# Interface mutations in a minibinder against adenylate cyclase

The binder covered a surface of adenylate cyclase made mostly of β-strands, together with loop residues and a small piece of helix. This surface offered exposed backbone for hydrogen bonding, a few nonpolar side chains and several charges.

Target sequence: MGVNVEIKAKCQNHDYVRSALEREKAVFVGVDNQVDTYFNTSRGRLKLREGMIEKALIYYERPDKPGPKRSSVWLYQVSNPKPLRNLLEKALGVRVVVRKRREIYRVGNVKIHLDEVPGLGWFLEVEAADEGGLIGERRLRAQCEHYLKLFGVRMEDLVATSYGDMLLETKSNNSGKCNHQAV

Starting binder, 94 residues: SEKRKERKEYYKLLKKILKKAEKARKRGDLKNFVTREEVDRLQELGMELQDEFSEADIKRAERVVALAQQVKYRAELYEEFKKEIEELIEAVKN

This is the structural model for those sequences.
């Protein structure tokens, strides 16, 4: 499928990023309201994305560390995801459901996402993709670093894990904090 | 019954958006003819009703969502948007 270098960061000021994207002459793709259903798997991450702009079954492998990182992505486009979701739910079980409002921009091979994620807050993602294999990982990393600087992303804003993992972590922490014996 | 109610709402919303787009086009300003709430609801209804449509009309609904947002920046897309939303309205009608 493809190799990406990508970053995720907390980002409270999407307007600042939008202004920078306008100066870069980024192509506005649209706002997509996505429901990502993550399924239980023994390896990597498997999710079904249900959105009006993006509908796909996505398998990916990516290290959990902050900053630009390589991901391996296999994507299967899906026209009608509901029967597939029901099948996978029965076969694998649901790990977590992530709902988000994703504002999508492109500059060549680079996708920029401005995300609003209920329960987590506001984020930005940069994905530099090498679909043809002609760019190379070094250049993809340089592209990501360019946008980090352009958007004023600081190291403490960088996020190591997926939204799904962050939501699961939030549920675990709330359960620990809400250690009220209901007996 | 719930699908029938949602289908009527979808039809009305699409017609409202088209009318607003036509008015904005006549004024020469496509910057703000559709609101965030309208785009959000359009997407929600499109996803809820996708089982009601052919694959071609599902794809058309996807294009309408994208084009309704893109014409703000690229006025040359207006005619494609108008064609796609008019055809979607016909499909939703019956």
């Amino acid at each position: 499928m493809g190799v990406n270098v990508e970053i995720k960061a907390k980002c409270q000021n999407h307007d600042y990023v939008r202004s920078a994207l306008e100066r870069e002459k980024a192509v506005f793709v649209g706002v997509d309201n996505q429901v990502d259903t993550y399924f239980n798997t023994s390896r990597g991450r498997l999710k079904l994305r249900e959105g009006m702009i993006e509908k796909a079954l996505i398998y990916y492998e990516r290290p959990d560390k902050p900053g630009p990182k390589r991901s391996s992505v296999w994507l299967y486009q899906v026209s009608n995801p509901k029967p597939l979701r029901n099948l996978l739910e029965k076969a694998l079980g649901v790990r977590v459901v992530v709902r988000k409002r994703r504002e999508i921009y492109r500059v060549g091979n680079v996708k920029i996402h401005l995300d609003e994620v209920p329960g987590l807050g506001w984020f930005l993602e940069v994905e530099a993709a090498d679909e043809g294999g002609l760019i190379g990982e070094r250049r993809l990393r340089a592209q990501c670093e360019h946008y980090l600087k352009l958007f004023g992303v600081r190291m403490e804003d960088l996020v190591a894990t997926s939204y799904g993992d962050m939501l699961l972590e939030t549920k675990s922490n709330n359960s620990g904090k809400c250690n009220h014996q209901a007996v | 019954s719930e699908k029938r109610k949602e289908r009527k709402e979808y039809y009305k919303l699409l017609k409202k958006i088209l009318k607003k787009a036509e008015k904005a086009r006549k004024r020469g300003d496509l910057k703000n003819f559709v609101t965030r709430e309208e785009v959000d609801r359009l997407q929600e209804l499109g996803m809820e009703l996708q089982d009601e449509f052919s694959e071609a009309d599902i794809k058309r609904a996807e294009r309408v969502v994208a084009l309704a947002q893109q014409v703000k920046y690229r006025a040359e897309l207006y005619e494609e948007f108008k064609k796609e939303i008019e055809e979607l309205i016909e499909a939703v009608k019956n």

All structures and binding changes were computed rather than measured, with each outcome reflecting how a predictive model judged that variant's interface.

Two binder helices formed the starting interface. On helix 2, R36 and D40 lay by target R101, Q43 hydrogen-bonded to the backbone of target V31 and N33, M47 rested against target M52, and Q50 and D51 reached target P81 and N80, respectively. On helix 3, E55 met target S79, E62 and V65 touched target M52, and Q69, Q70 and Y73 followed the target strand from F28 to V31. Each candidate was made by mutating the incumbent, the best binder up to that point.

## 1. F33Y/A56P

With F33Y/A56P, computed binding went up sharply, and the candidate became the incumbent. Neither binder position, 33 in a loop or 56 in helix 3, held a steady target contact before or after, so contacts did not explain the gain. Proline restricts the backbone and may have steadied the beginning of helix 3, but neither mutation was tested alone.

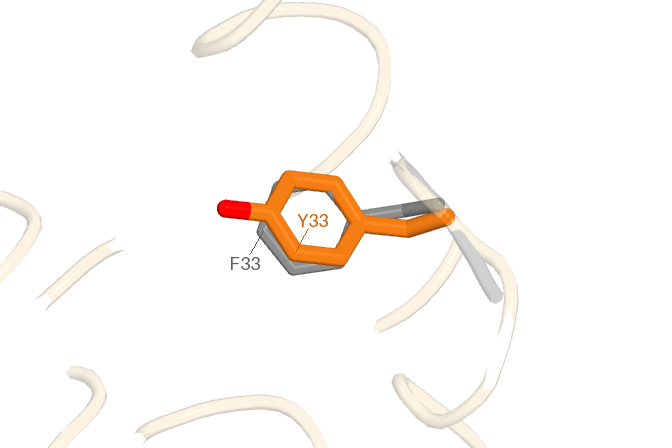
F33Y, with the old side chain gray and the new one orange; target residues, blue in other close-ups, are too distant to be drawn. In every panel, a dashed line is a polar contact in that particular model; the text counts only contacts that most of the models share.

## 2. R36K

R36K was predicted to be tolerated, with binding about level, and the incumbent stayed. On helix 2, arginine had formed a salt bridge with target E116 while lying against the like-charged target R101. Lysine remained beside R101 and lost the bridge, which suggested that the bridge contributed little.

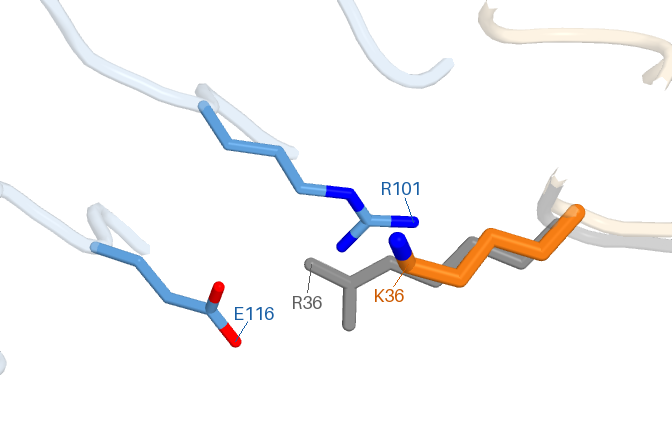
R36K beside target R101 and E116.

## 3. R36E

Computed binding was essentially unchanged by R36E, which was not kept. Reversing the charge exchanged the salt bridge to target E116 for one to target R101. With a target charge of each sign nearby, this position apparently could pair with either.

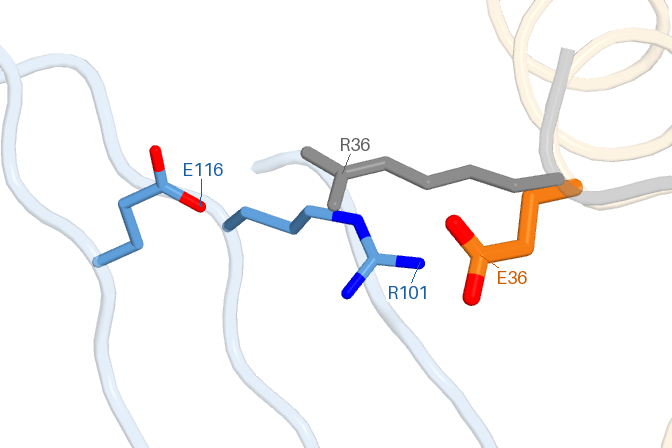
R36E with target residues R101 and E116.

## 4. E44L/E62K

E44L/E62K was predicted to be very damaging and was discarded. Binder E62, on helix 3, had touched target M52 and formed a salt bridge with target K55. The candidate adopted a different pose, in which K62 had no lasting contact and the formerly unengaged position 44, on helix 2, met target M52. Repulsion between the lysines was a plausible cause, though L44 may also have favored the new placement.

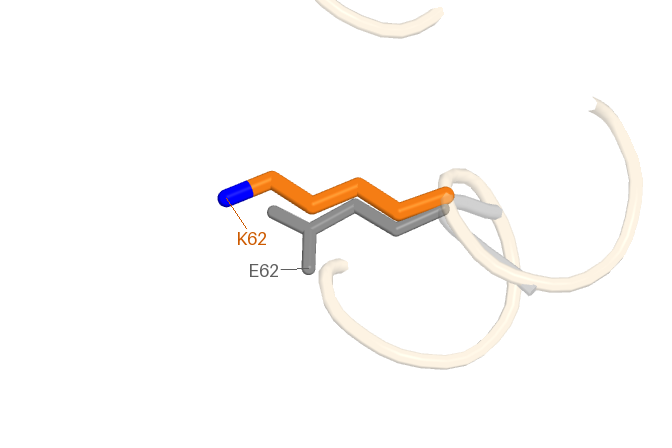
E62K, with the old binder laid onto the new pose and no target residue near enough to draw.

## 5. Q70F

Q70F sent computed binding down steeply and was rejected. On helix 3, glutamine had hydrogen-bonded to the backbone of target V29, whereas the mutant could not be placed reliably on the target. A bulky ring lacking the amide's bonding groups probably suited this exposed backbone poorly.

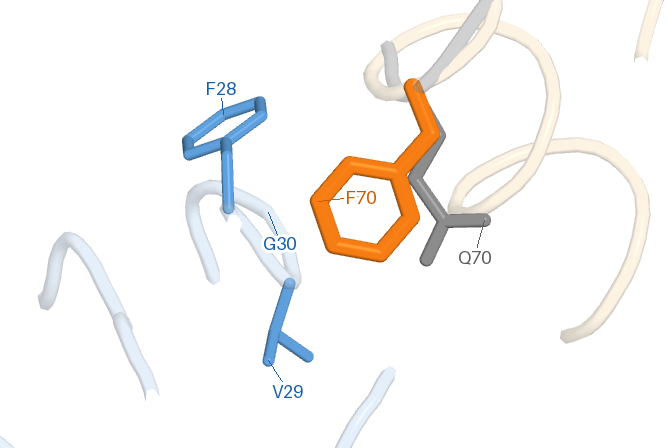
Q70F laid onto the earlier pose, with target F28, V29 and G30.

## 6. Q70S

Q70S was also predicted to be highly damaging, so glutamine stayed. Serine touched target F28 and bonded to the backbone of target V31 instead of V29. The binder shifted, its Q43 losing the backbone bond to target N33 and its M47 losing contact with target E50 and K55. Polarity alone seemed insufficient without glutamine's reach.

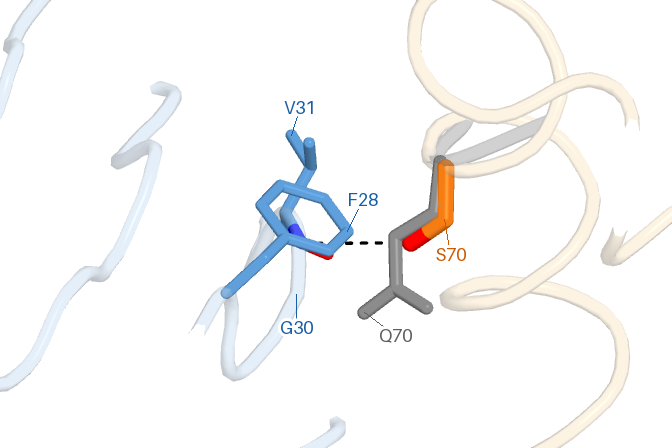
Q70S near target F28, G30 and V31, with the old binder laid onto the new pose.

## 7. G46L/Q70L

Computed binding went far down with G46L/Q70L, and the pair was dropped. Binder G46, on helix 2, had only grazed target M52, and the mutant had no dependable placement. Leucine at 70 could not maintain the side-chain bond to target V29, consistent with the other losses there, although crowding at 46 may have contributed.

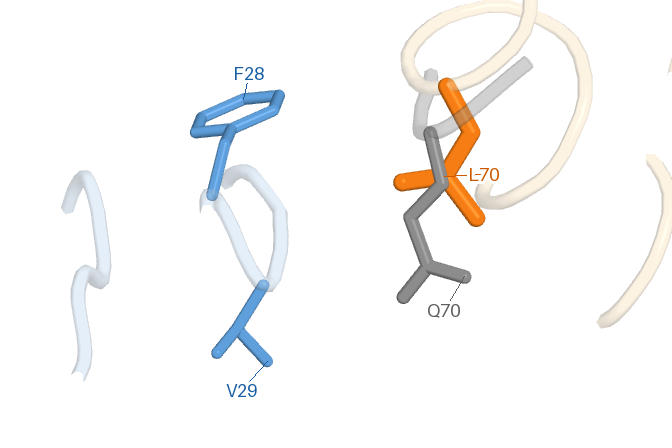
Q70L beside target F28 and V29.

## 8. D40Y

D40Y was predicted to be severely damaging and was not adopted. On helix 2, aspartate had made a hydrogen bond to target N33 and a salt bridge to target R101. With tyrosine, the binding geometry became uncertain, perhaps because a large neutral ring could not replace a compact carboxylate between these polar partners.

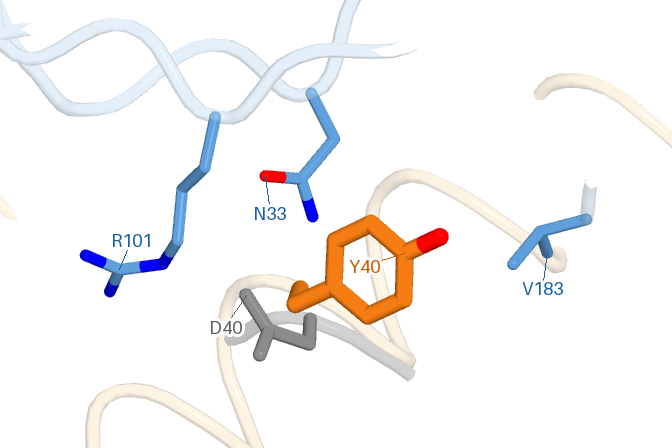
D40Y superimposed on the earlier pose, with target N33, R101 and V183.

## 9. M47V/A61G

The M47V/A61G candidate showed a large fall in computed binding and was set aside. Binder M47 had stretched from helix 2 across target E50, G51, M52 and K55, while A61 on helix 3 had merely brushed M52. No convincing complex emerged. Valine lacks methionine's length and glycine tends to loosen helices, so either mutation could have been responsible.

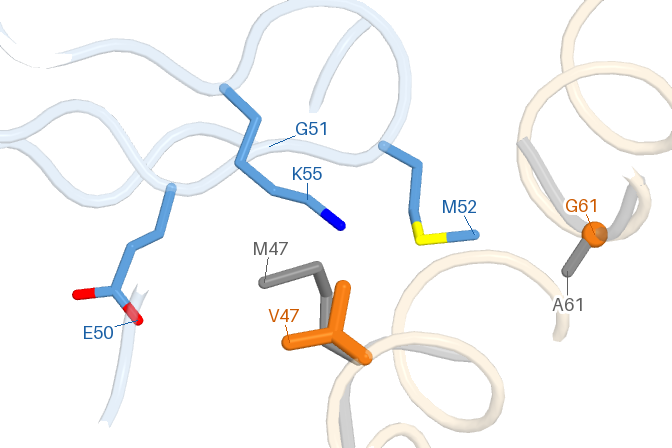
M47V/A61G on the earlier pose, with target E50, G51, M52 and K55.

## 10. A61I/E62F

A61I/E62F was predicted to be strongly damaging, leaving the incumbent in place. The binder docked differently, and neither new helix 3 residue engaged the target steadily. As in candidate 4, the salt bridge from binder E62 to target K55 disappeared. This pointed to a role for the acid, although E62 was never mutated alone.

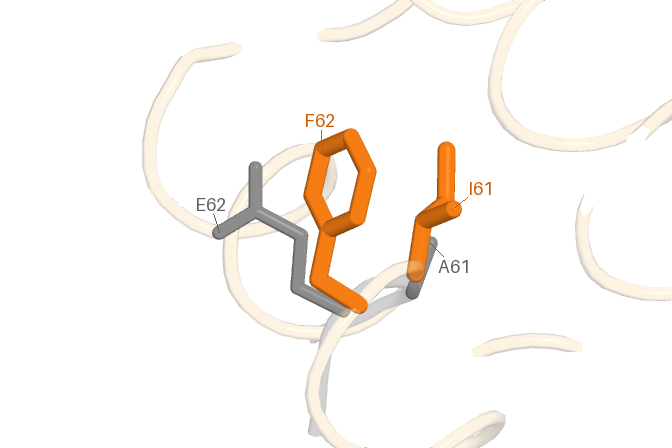
A61I/E62F, with the old binder laid onto the new pose and no target residue within drawing range.

## 11. K59E/V65M

For K59E/V65M, computed binding went down greatly, and neither helix 3 mutation was kept. Position 59 lost a marginal contact with target S79, while M65 touched target M52 as valine had. Binder Q43 gained hydrogen bonds to target D32 and N33 but lost its bond to the V31 backbone, and binder M47 parted from target K55. The longer methionine may have disturbed this fit, but its effect could not be separated from the charge reversal.

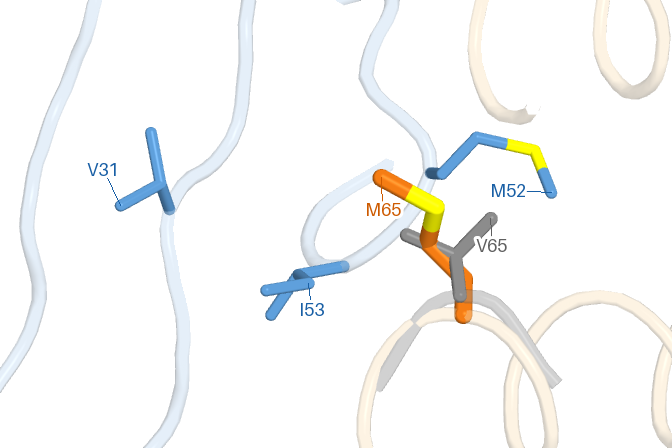
V65M with target V31, M52 and I53.

## 12. R36W/Q69V

R36W/Q69V was rejected after a large drop in computed binding. On helix 3, Q69 had lain against target F28, G30 and V31 and bonded to the V31 backbone. The mutant's position on the target was unresolved. Losing that amide was a likely cause, since binder position 36 had accepted lysine and glutamate, although tryptophan's bulk may also have mattered.

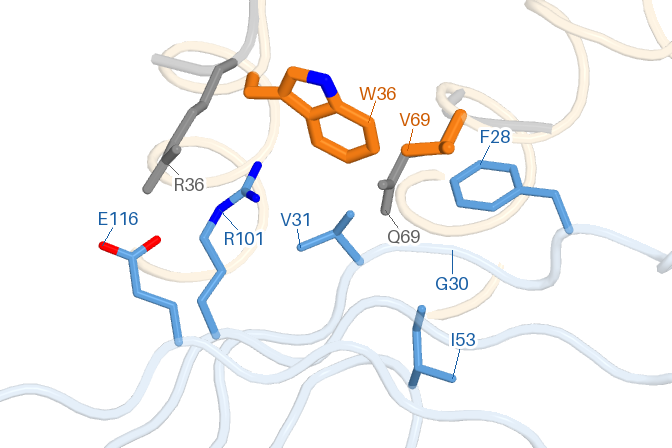
R36W/Q69V laid onto the earlier pose, with target F28, G30, V31, I53, R101 and E116.

## 13. Q69V/Y73F

Predicted to be very damaging, Q69V/Y73F was likewise discarded. No reliable arrangement of the two proteins was found. Y73F preserved the helix 3 ring that had leaned on target F28 and removed only its hydroxyl, so suspicion again fell on Q69V, without isolating it.

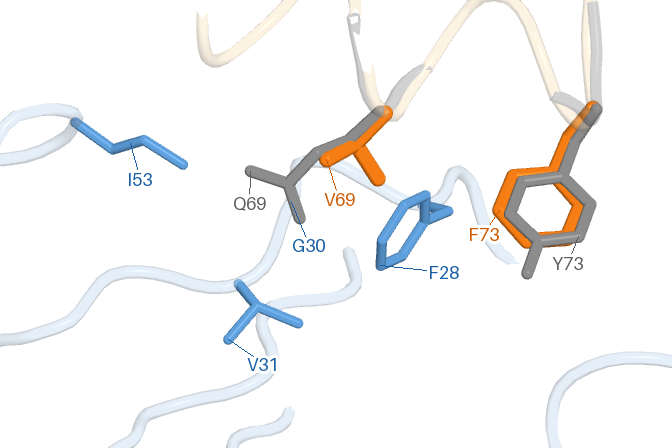
Q69V/Y73F on the earlier pose, with target F28, G30, V31 and I53.

## 14. R4E

R4E was predicted to be tolerated but brought no clear gain, so the incumbent remained. Neither residue at this helix 1 position made steady contact with the target, which probably explained why the charge reversal mattered little.

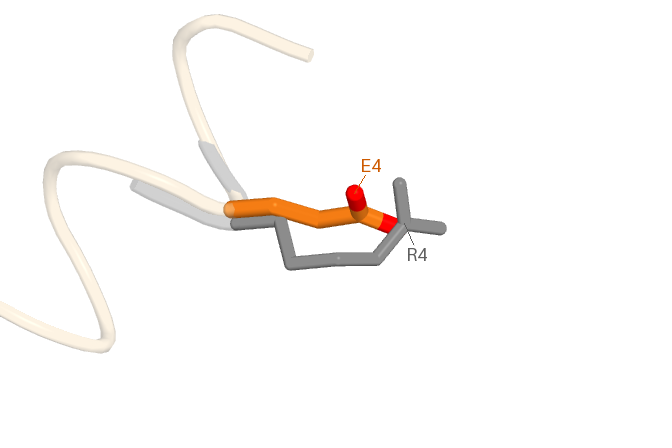
R4E, with no target residue close enough to appear.

## 15. Q50L

Q50L was predicted to be advantageous and joined F33Y/A56P in a new incumbent. On helix 2, glutamine had hydrogen-bonded to target K55 and touched target P81. Leucine gave up the bond and nestled against target K55, N80 and P81, while binder Q70 gained close contact with target V29. The proline ring and the hydrocarbon stretch of lysine plausibly offered a better seat for a nonpolar side chain.

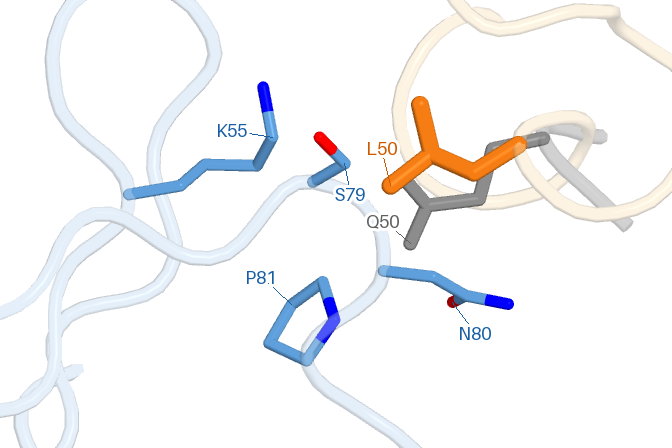
Q50L among target K55, S79, N80 and P81.

## 16. Q69W/Q70F

Against the new incumbent, Q69W/Q70F drove computed binding far down and was not retained. Both glutamines had fitted along the target strand and bonded to its backbone, at V31 and V29, respectively. The aromatic pair yielded no trustworthy placement. Q70F had already been damaging in the earlier prediction, so the contribution of W69 remained unknown.

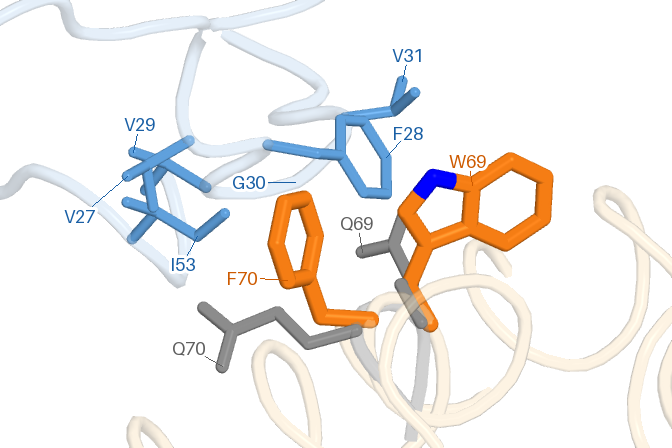
Q69W/Q70F superimposed on the earlier pose, with target V27 through V31 and I53.

## 17. D40L/Q69R

Computed binding went down heavily with D40L/Q69R, and the incumbent stood. Binder D40 had hydrogen-bonded to target N33, and binder Q69 to the backbone of target V31. How the mutant would dock was uncertain. Leucine's side chain cannot hydrogen-bond and arginine may have been too long for the site, but their effects were not separated.

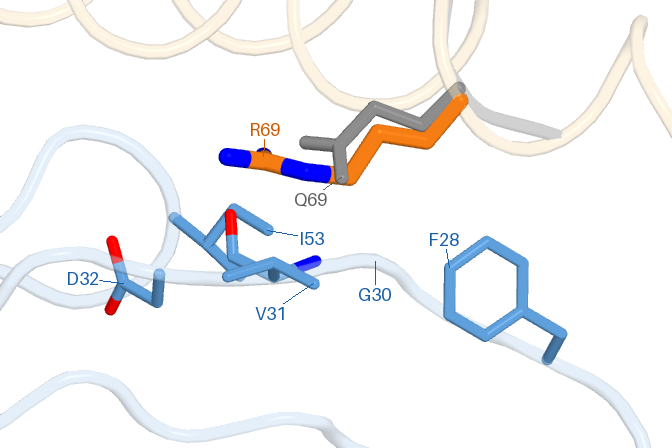
Q69R laid onto the earlier pose, with target F28, G30, V31, D32 and I53.

## The resulting design and the target's preferences

The best design carried F33Y/A56P/Q50L. Its computed binding was far above that of the start, and its interface was predicted with confidence.

Final sequence: SEKRKERKEYYKLLKKILKKAEKARKRGDLKNYVTREEVDRLQELGMELLDEFSEPDIKRAERVVALAQQVKYRAELYEEFKKEIEELIEAVKN

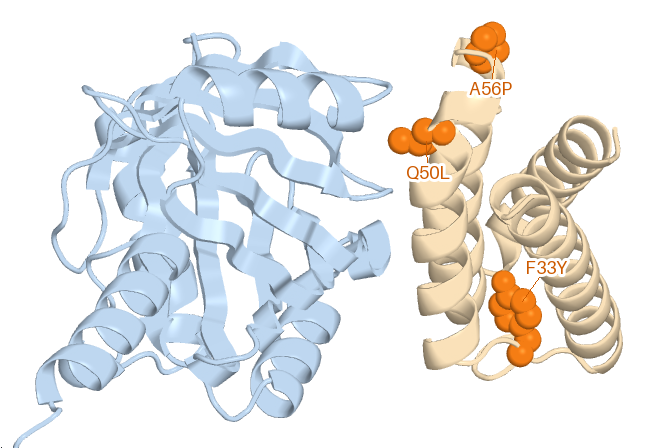
The whole final complex, with the target pale blue, the binder pale orange and the F33Y, A56P and Q50L side chains as orange spheres.

The predictions favored a binder that met the target's exposed strand backbone with glutamines at 43, 69 and 70. The evidence was strongest for Q70, where both a small polar and an aromatic replacement were damaging on their own. Q69 was changed only in pairs, and Q43 was never mutated. Nearby, the small acidic binder residue D40 suited target N33.

Around target M52 and K55, the favored binder kept a long, flexible M47, an acidic E62 and a compact V65, each supported only by paired mutations. Leucine was preferred to glutamine at binder position 50, beside target P81. Binder Y33 and P56 were favored as a pair despite lacking steady target contacts, and positions 4 and 36 accepted either charge.

The predictions argued against replacing the hydrogen-bonding residues at binder positions 40, 69 and 70 with nonpolar or bulky ones and, less directly, against shortening M47, enlarging V65 or removing the negative charge that faced target K55.